Scientist: The starting design is a nanobody against the molybdopterin synthase sulfur carrier subunit from the TACK group.

Target: MKILVEVYGVLREIMGWKKMTYKVEDGLTVASLLDLILEEYPKARDVILEGGAVKDYVKVLIDGRDFRFIEGLKTKLRDGSVVSIFPPAGGG

Nanobody: QLQLVESGGGLVQAGGSMRLSCAASGSIGGYAMGWHRQAPGKQRELVAAIGFLSTYYDDSVKGRFTISRDNTKNTVYLQMNSLKVEDTAVYYCARIRVRNYGGLYWGQGTQVTVSS

The two are predicted to dock like this:
């Protein structure tokens, strides 16, 4: 299936793109999609992760809904899902 | 170079439990890690994997084994419950690729023997 990943803020600089289509296995979870991204872009790890979890101030939207209000990291993606990743708001 | 040393293996009766540990020589927080096993006369097979946010289990161990990690101790664990004779194997810790669970670096292995 195909997933559109959109990234914002500093993640655009880290990844070098704003939007990317990922070809993935059917039924892939949010956790698994993020793991693929974090393996490919090591500099995104400290932006997104804290203590083995997604930082509280990082937003991951699945078709506009915060993943925490669906099934969190266990949320299953479907063909054509749009995943939007927002880093923590700038503190400085 | 990351070095991996497995421990915790031994002899256990069927139905019993055992916990394997994998001590790493350096930080593991930036890596996906996995446990593989190789029984006599068989190919090495993936048992469980742990990424940054996800876990994977082979169907033969799902519900019985639990992979976990402690990045502050640079250690990966495999908790094995309800052990069966067919779980007898040498168990290897590995740094793996998330995409295909392919092993990049391997430990030397620890023997697990399950008696009936």

Numbering each chain sequentially, how does the binder sit?

Colleague: Mostly against a helical patch. In its CDR2, Phe52 and Leu53 cover largely hydrophobic target residues, while the backbone at 52–54 and the Ser54 side chain hydrogen-bond to target Asp35. Gly30 in CDR1 and Val98 and Arg99 in CDR3 add further contacts. All structures and outcomes here are computed predictions, untested by experiment.

Scientist: What about G51R+I96L? Binder Gly51 grazes target Asp35, and Ile96 in CDR3 grazes target Glu39.

Colleague: Predicted binding is reduced. The new arginine lies against Asp35, but binder Val98 loses its contact there and its backbone hydrogen bond to Glu39. The leucine makes no steady contact. Arginine's bulk may disturb CDR3.

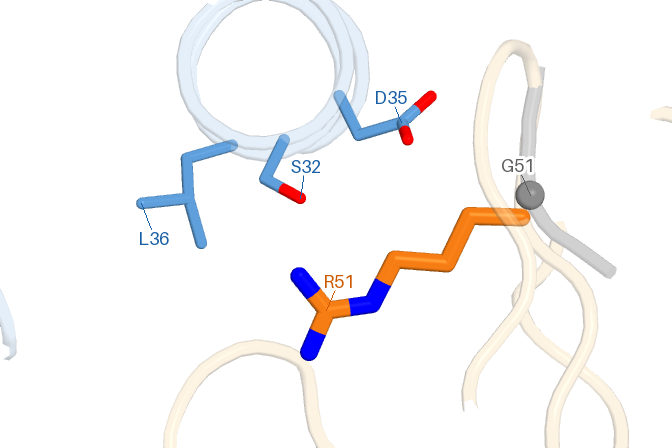
G51R near target Ser32, Asp35 and Leu36, with the old side chain gray, the new orange and target residues blue. Only one of the repeated predictions is pictured each time, with dashes for its possible hydrogen bonds; the text counts only contacts that most of the models share.

Scientist: And F52K+V98D? Binder Phe52 touches target Asp35, Leu38, Glu39, Arg45 and Leu49; binder Val98 touches target Asp35, Leu36 and Glu39.

Colleague: This mutant is predicted to weaken binding greatly, and no reliable pose emerges. Both hydrophobic side chains become charged, and the aspartate may repel its acidic neighbours.

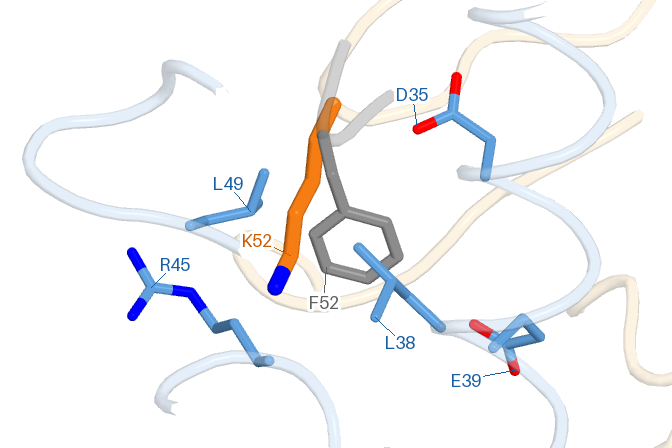
F52K with target Asp35, Leu38, Glu39, Arg45 and Leu49.

Scientist: What does G30D+A32S do in CDR1? Gly30's backbone hydrogen-bonds to target Arg45, while binder Ala32 has no steady contact.

Colleague: Predicted binding is essentially unchanged, so the start remains the working design. The aspartate forms a salt bridge with Arg45, the serine brushes target Glu39, and binder Arg99 hydrogen-bonds to the backbone of target Lys23. These polar gains may only repay the cost of shedding water.

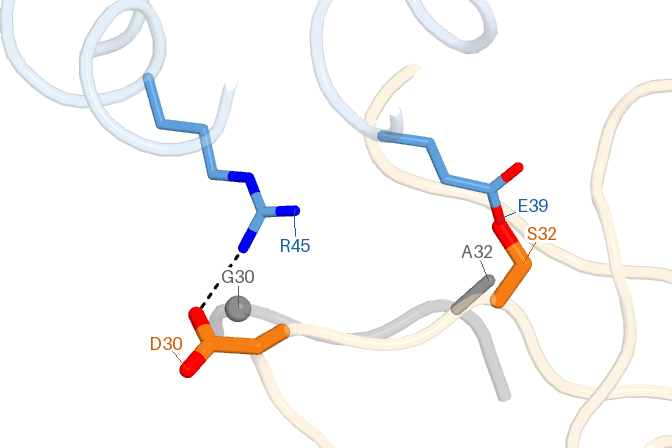
G30D+A32S with target Glu39 and Arg45.

Scientist: Suppose it is G30D+F52G, changing that glycine and the ring against target Leu38 and Leu49?

Colleague: That is predicted to destabilize the complex severely, leaving its arrangement uncertain. Since G30D is tolerated alongside A32S, losing the ring is the likelier cause.

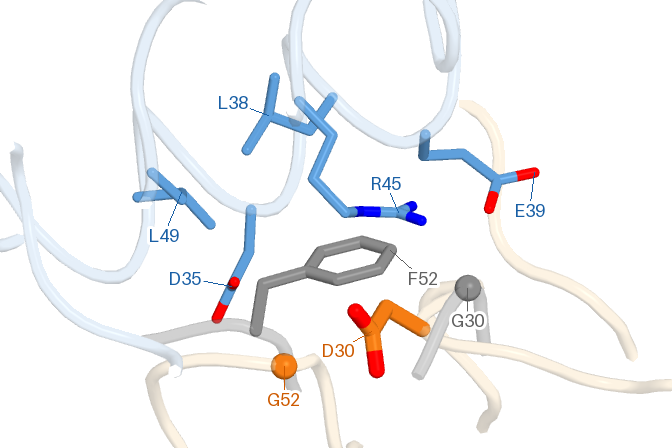
G30D+F52G with target Asp35, Leu38, Glu39, Arg45 and Leu49.

Scientist: How about L53M+V98H? Binder Leu53 nestles among target Ala31, Leu34, Leu49, Ala53, Val54 and Leu73, and binder Val98 rests on the helix.

Colleague: Predicted binding is sharply reduced. Without a dependable pose, I cannot say whether flexible methionine, the larger, more polar histidine, or both fit poorly.

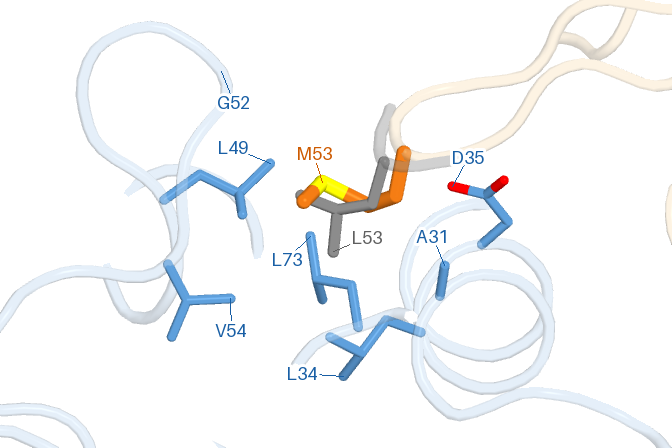
L53M with target Ala31, Leu34, Asp35, Leu49, Gly52, Val54 and Leu73.

Scientist: And S54Y+V98I? Binder Ser54 touches target Ala31 and bonds to Asp35, which the valine also contacts.

Colleague: The pair is predicted to weaken binding. Isoleucine preserves valine's contacts. Tyrosine reaches target Ser32 and keeps the backbone bond to Asp35, but serine's side-chain hydrogen bond disappears, a plausible cause.

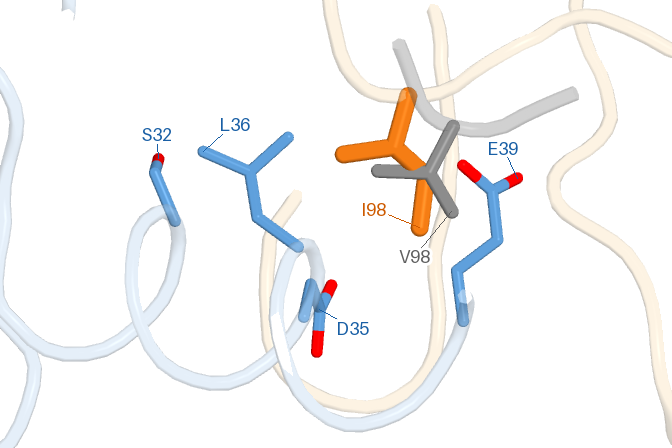
V98I with target Ser32, Asp35, Leu36 and Glu39.

Scientist: What happens with F52H+V98H, where both original residues contact target Asp35 and Glu39?

Colleague: Predicted binding is greatly reduced, with no trustworthy placement. Histidine offers a ring but may be too polar to cover the nearby target leucines.

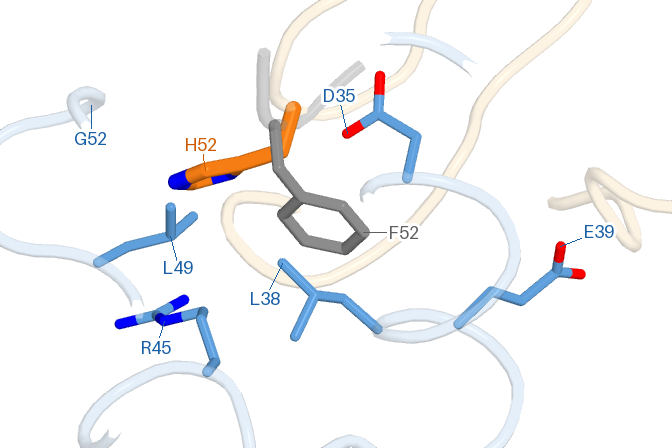
F52H with target Asp35, Leu38, Glu39, Arg45, Leu49 and Gly52.

Scientist: What about G29A+G103A? Neither glycine, in CDR1 and CDR3 respectively, steadily touches the target.

Colleague: This mutant is predicted to strengthen binding and becomes the working design. Neither alanine makes steady contact, so the interface offers no explanation. Alanine allows fewer backbone shapes than glycine and may steady the loops.

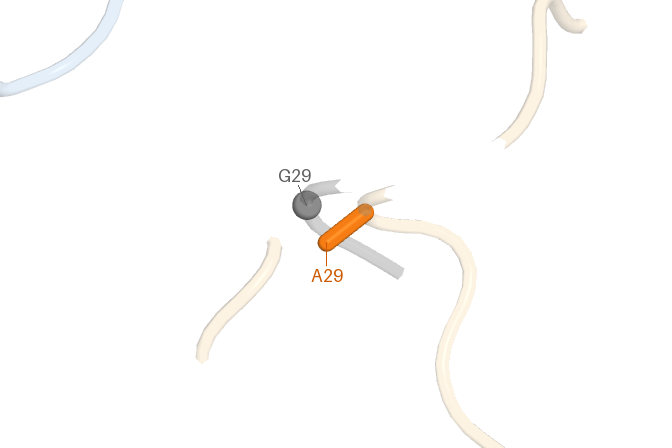
G29A, with no target residue close enough to draw.

Scientist: On that background, G51A+G102R? Binder Gly51 skims target Asp35, and Gly102 in CDR3 has no steady partner.

Colleague: Predicted binding is improved, and both substitutions join the working design. The alanine rests against Asp35, while the arginine finds no lasting contact. The methyl may fill a small gap, or the positive charge may complement the acidic patch from afar; their effects cannot be separated.

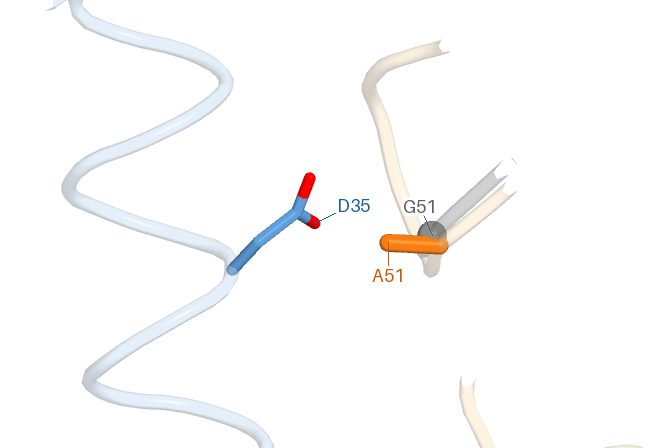
G51A beside target Asp35.

Scientist: And G30D+N100D? Binder Gly30 now only brushes target Arg45, and Asn100 in CDR3 lacks steady contact.

Colleague: It is predicted to destabilize the complex relative to the working design. Binder Asp30 again forms the salt bridge, while Asp100 has no steady partner. Two extra negative charges may be unwelcome near an acidic helix.

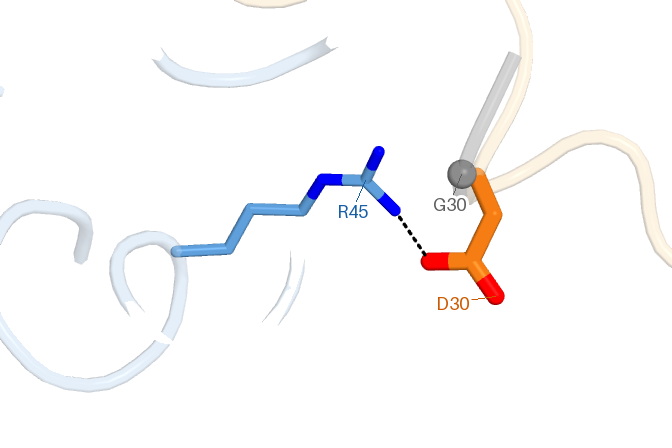
G30D beside target Arg45.

Scientist: How does A51D+I96V fare? The alanine sits against target Asp35, and the isoleucine just reaches target Glu39.

Colleague: Predicted binding is much reduced, and the pose is unresolved. Placing a carboxylate beside Asp35 probably causes repulsion, though I96V may contribute.

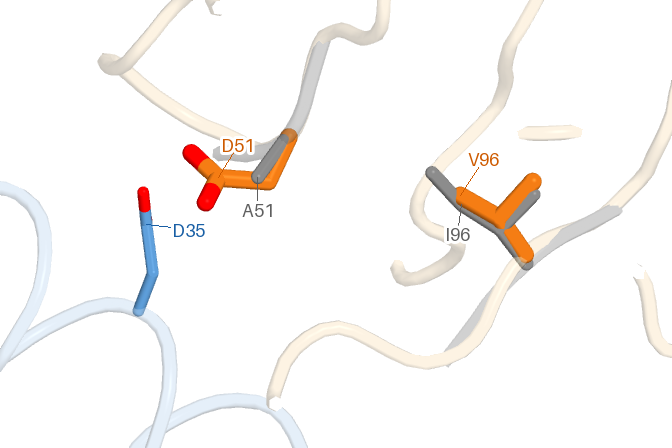
A51D+I96V laid onto the earlier design's pose, with target Asp35.

Scientist: What about F52Q+L53K, at the two residues that share target Leu49?

Colleague: Together they are predicted to weaken binding drastically. No convincing pose remains, plausibly because burying an amide and a charge among leucines is costly.

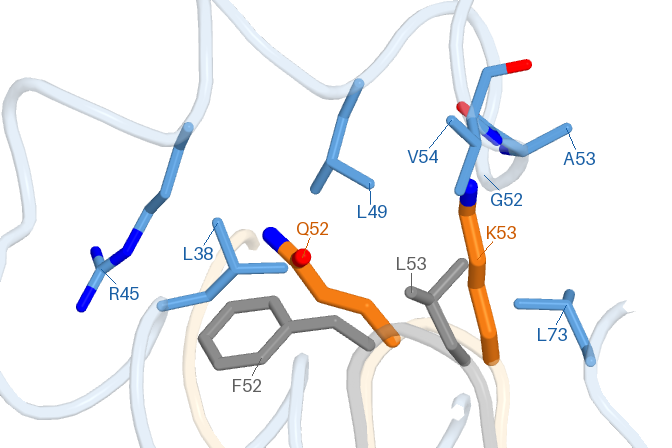
F52Q+L53K laid onto the earlier design's pose, with target Leu38, Arg45, Leu49, Gly52, Ala53, Val54 and Leu73.

Scientist: And F52I+L53G, over those same target leucines?

Colleague: Predicted binding is heavily reduced, again without a reliable structure. Glycine has no side chain and isoleucine is smaller than phenylalanine, so much hydrophobic packing is probably lost.

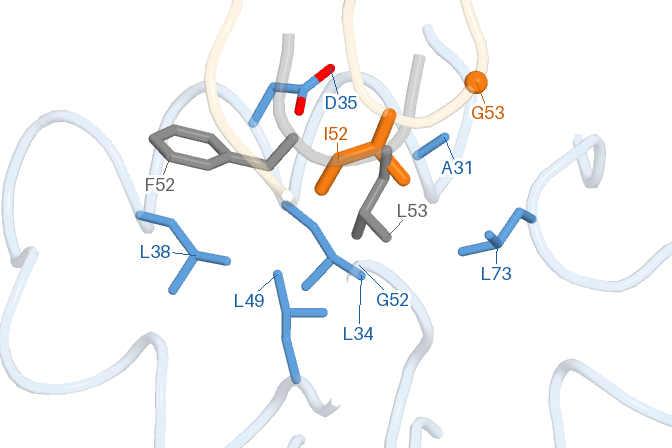
F52I+L53G with target Ala31, Leu34, Asp35, Leu38, Leu49, Gly52 and Leu73.

Scientist: What does L53F+R99Y do? The leucine occupies the hydrophobic patch, and binder Arg99 leans on target Leu36.

Colleague: It is predicted to weaken binding. The new phenylalanine adds packing against target Asp35, Leu38 and Gly52, but binder Phe52 loses target Leu49, and the tyrosine only grazes target Leu36 and Glu39. Crowding in CDR2 or looser CDR3 packing could be responsible.

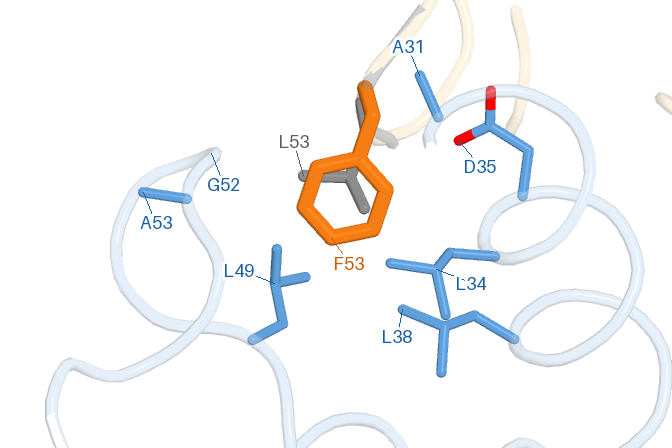
L53F with target Ala31, Leu34, Asp35, Leu38, Leu49, Gly52 and Ala53.

Scientist: How about F52L+I96L? Both original residues meet target Glu39, the isoleucine only lightly.

Colleague: Predicted binding is reduced. Binder Leu96 keeps that light touch. Binder Leu52 retains its backbone bond but stops packing against target Asp35 and Glu39, while binder Leu53 loses target Ala53 and Val54. The ring may help seat its neighbour.

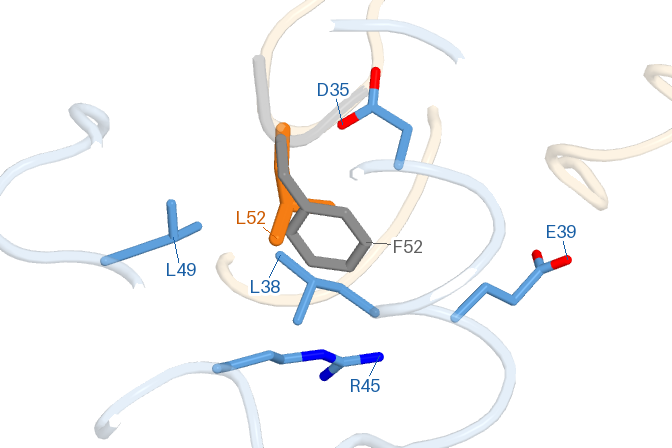
F52L with target Asp35, Leu38, Glu39, Arg45 and Leu49.

Scientist: And F52Y+L53Q, where the ring reaches target Arg45 and both residues touch target Leu49?

Colleague: This mutant is predicted to destabilize the complex greatly. Tyrosine loses Arg45 and Leu49. Glutamine hydrogen-bonds to the backbone of target Gly52 but packs against only target Ala31 and Leu34. The polar bond apparently cannot replace the lost packing.

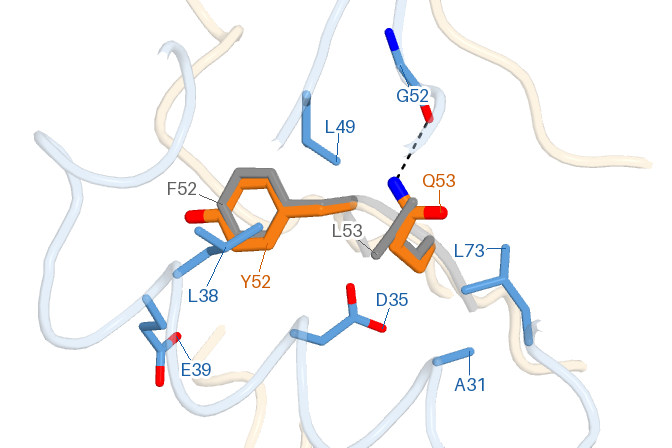
F52Y+L53Q with target Ala31, Asp35, Leu38, Glu39, Leu49, Gly52 and Leu73.

Scientist: What of F52K+L53K? Both original residues bond to target Asp35.

Colleague: Predicted binding is severely reduced, with no credible pose. Those bonds come from the backbone; the side chains face largely hydrophobic surface, which probably suits lysine poorly despite the nearby acid.

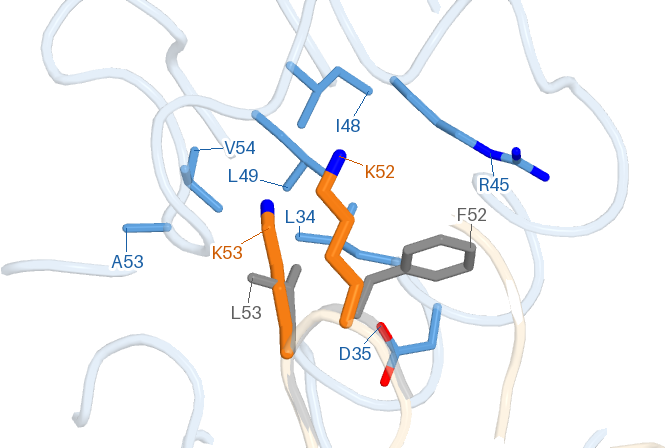
F52K+L53K laid onto the earlier design's pose, with target Leu34, Asp35, Arg45, Ile48, Leu49, Ala53 and Val54.

Scientist: And F52Y+L53F, again around target Leu49?

Colleague: It is predicted to weaken binding, though less than F52Y+L53Q. Tyrosine hydrogen-bonds to target Arg45 but loses target Glu39, and phenylalanine keeps leucine's contacts while adding others. Staying hydrophobic at 53 seems to help, but the larger pair may fit awkwardly.

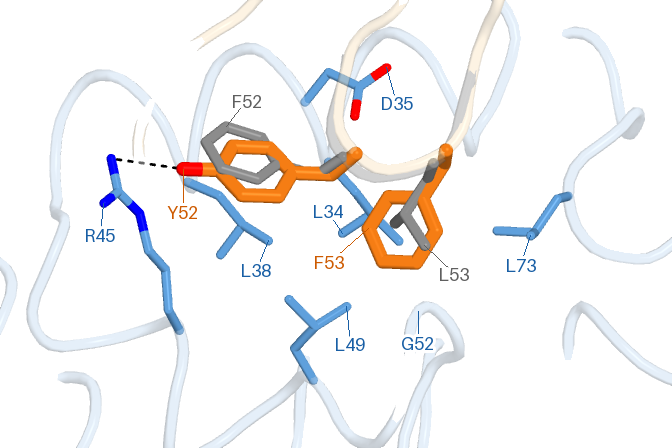
F52Y+L53F with target Leu34, Asp35, Leu38, Arg45, Leu49, Gly52 and Leu73.

Scientist: Which design is best overall?

Colleague: The one carrying G29A+G51A+G102R+G103A. Its predicted binding is greatly improved over the start, and its interface is modelled with confidence.

Sequence: QLQLVESGGGLVQAGGSMRLSCAASGSIAGYAMGWHRQAPGKQRELVAAIAFLSTYYDDSVKGRFTISRDNTKNTVYLQMNSLKVEDTAVYYCARIRVRNYRALYWGQGTQVTVSS

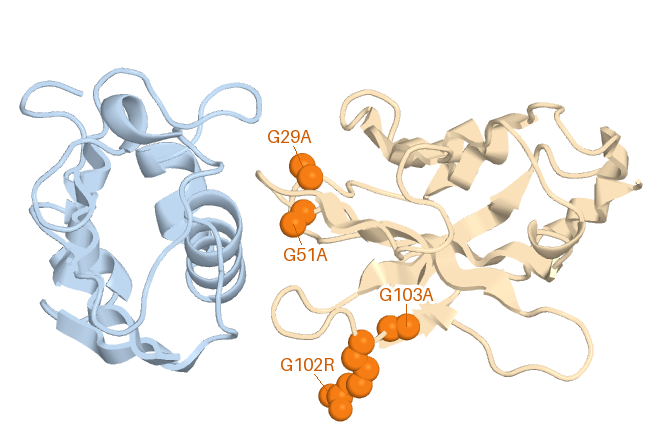
The final complex, target pale blue and binder pale orange, with side chains that differ from the start as orange spheres.

Scientist: So what does this target want from a binder?

Colleague: The predictions favor a CDR2 that holds target Asp35 through backbone hydrogen bonds, with phenylalanine at 52, leucine at 53 and a small hydrogen-bonding serine at 54. In CDR3, compact, hydrophobic Val98 and the long Arg99 side chain cover target Leu36. Alanines at binder positions 29, 51 and 103 and arginine at 102 are favored, although paired substitutions leave individual credit open. The predictions argue against shrinking the binder's 52–53 pair or making it polar or charged, adding bulk at 53 or 54, and placing acids beside target Asp35. Extra contacts alone do not ensure better predicted binding.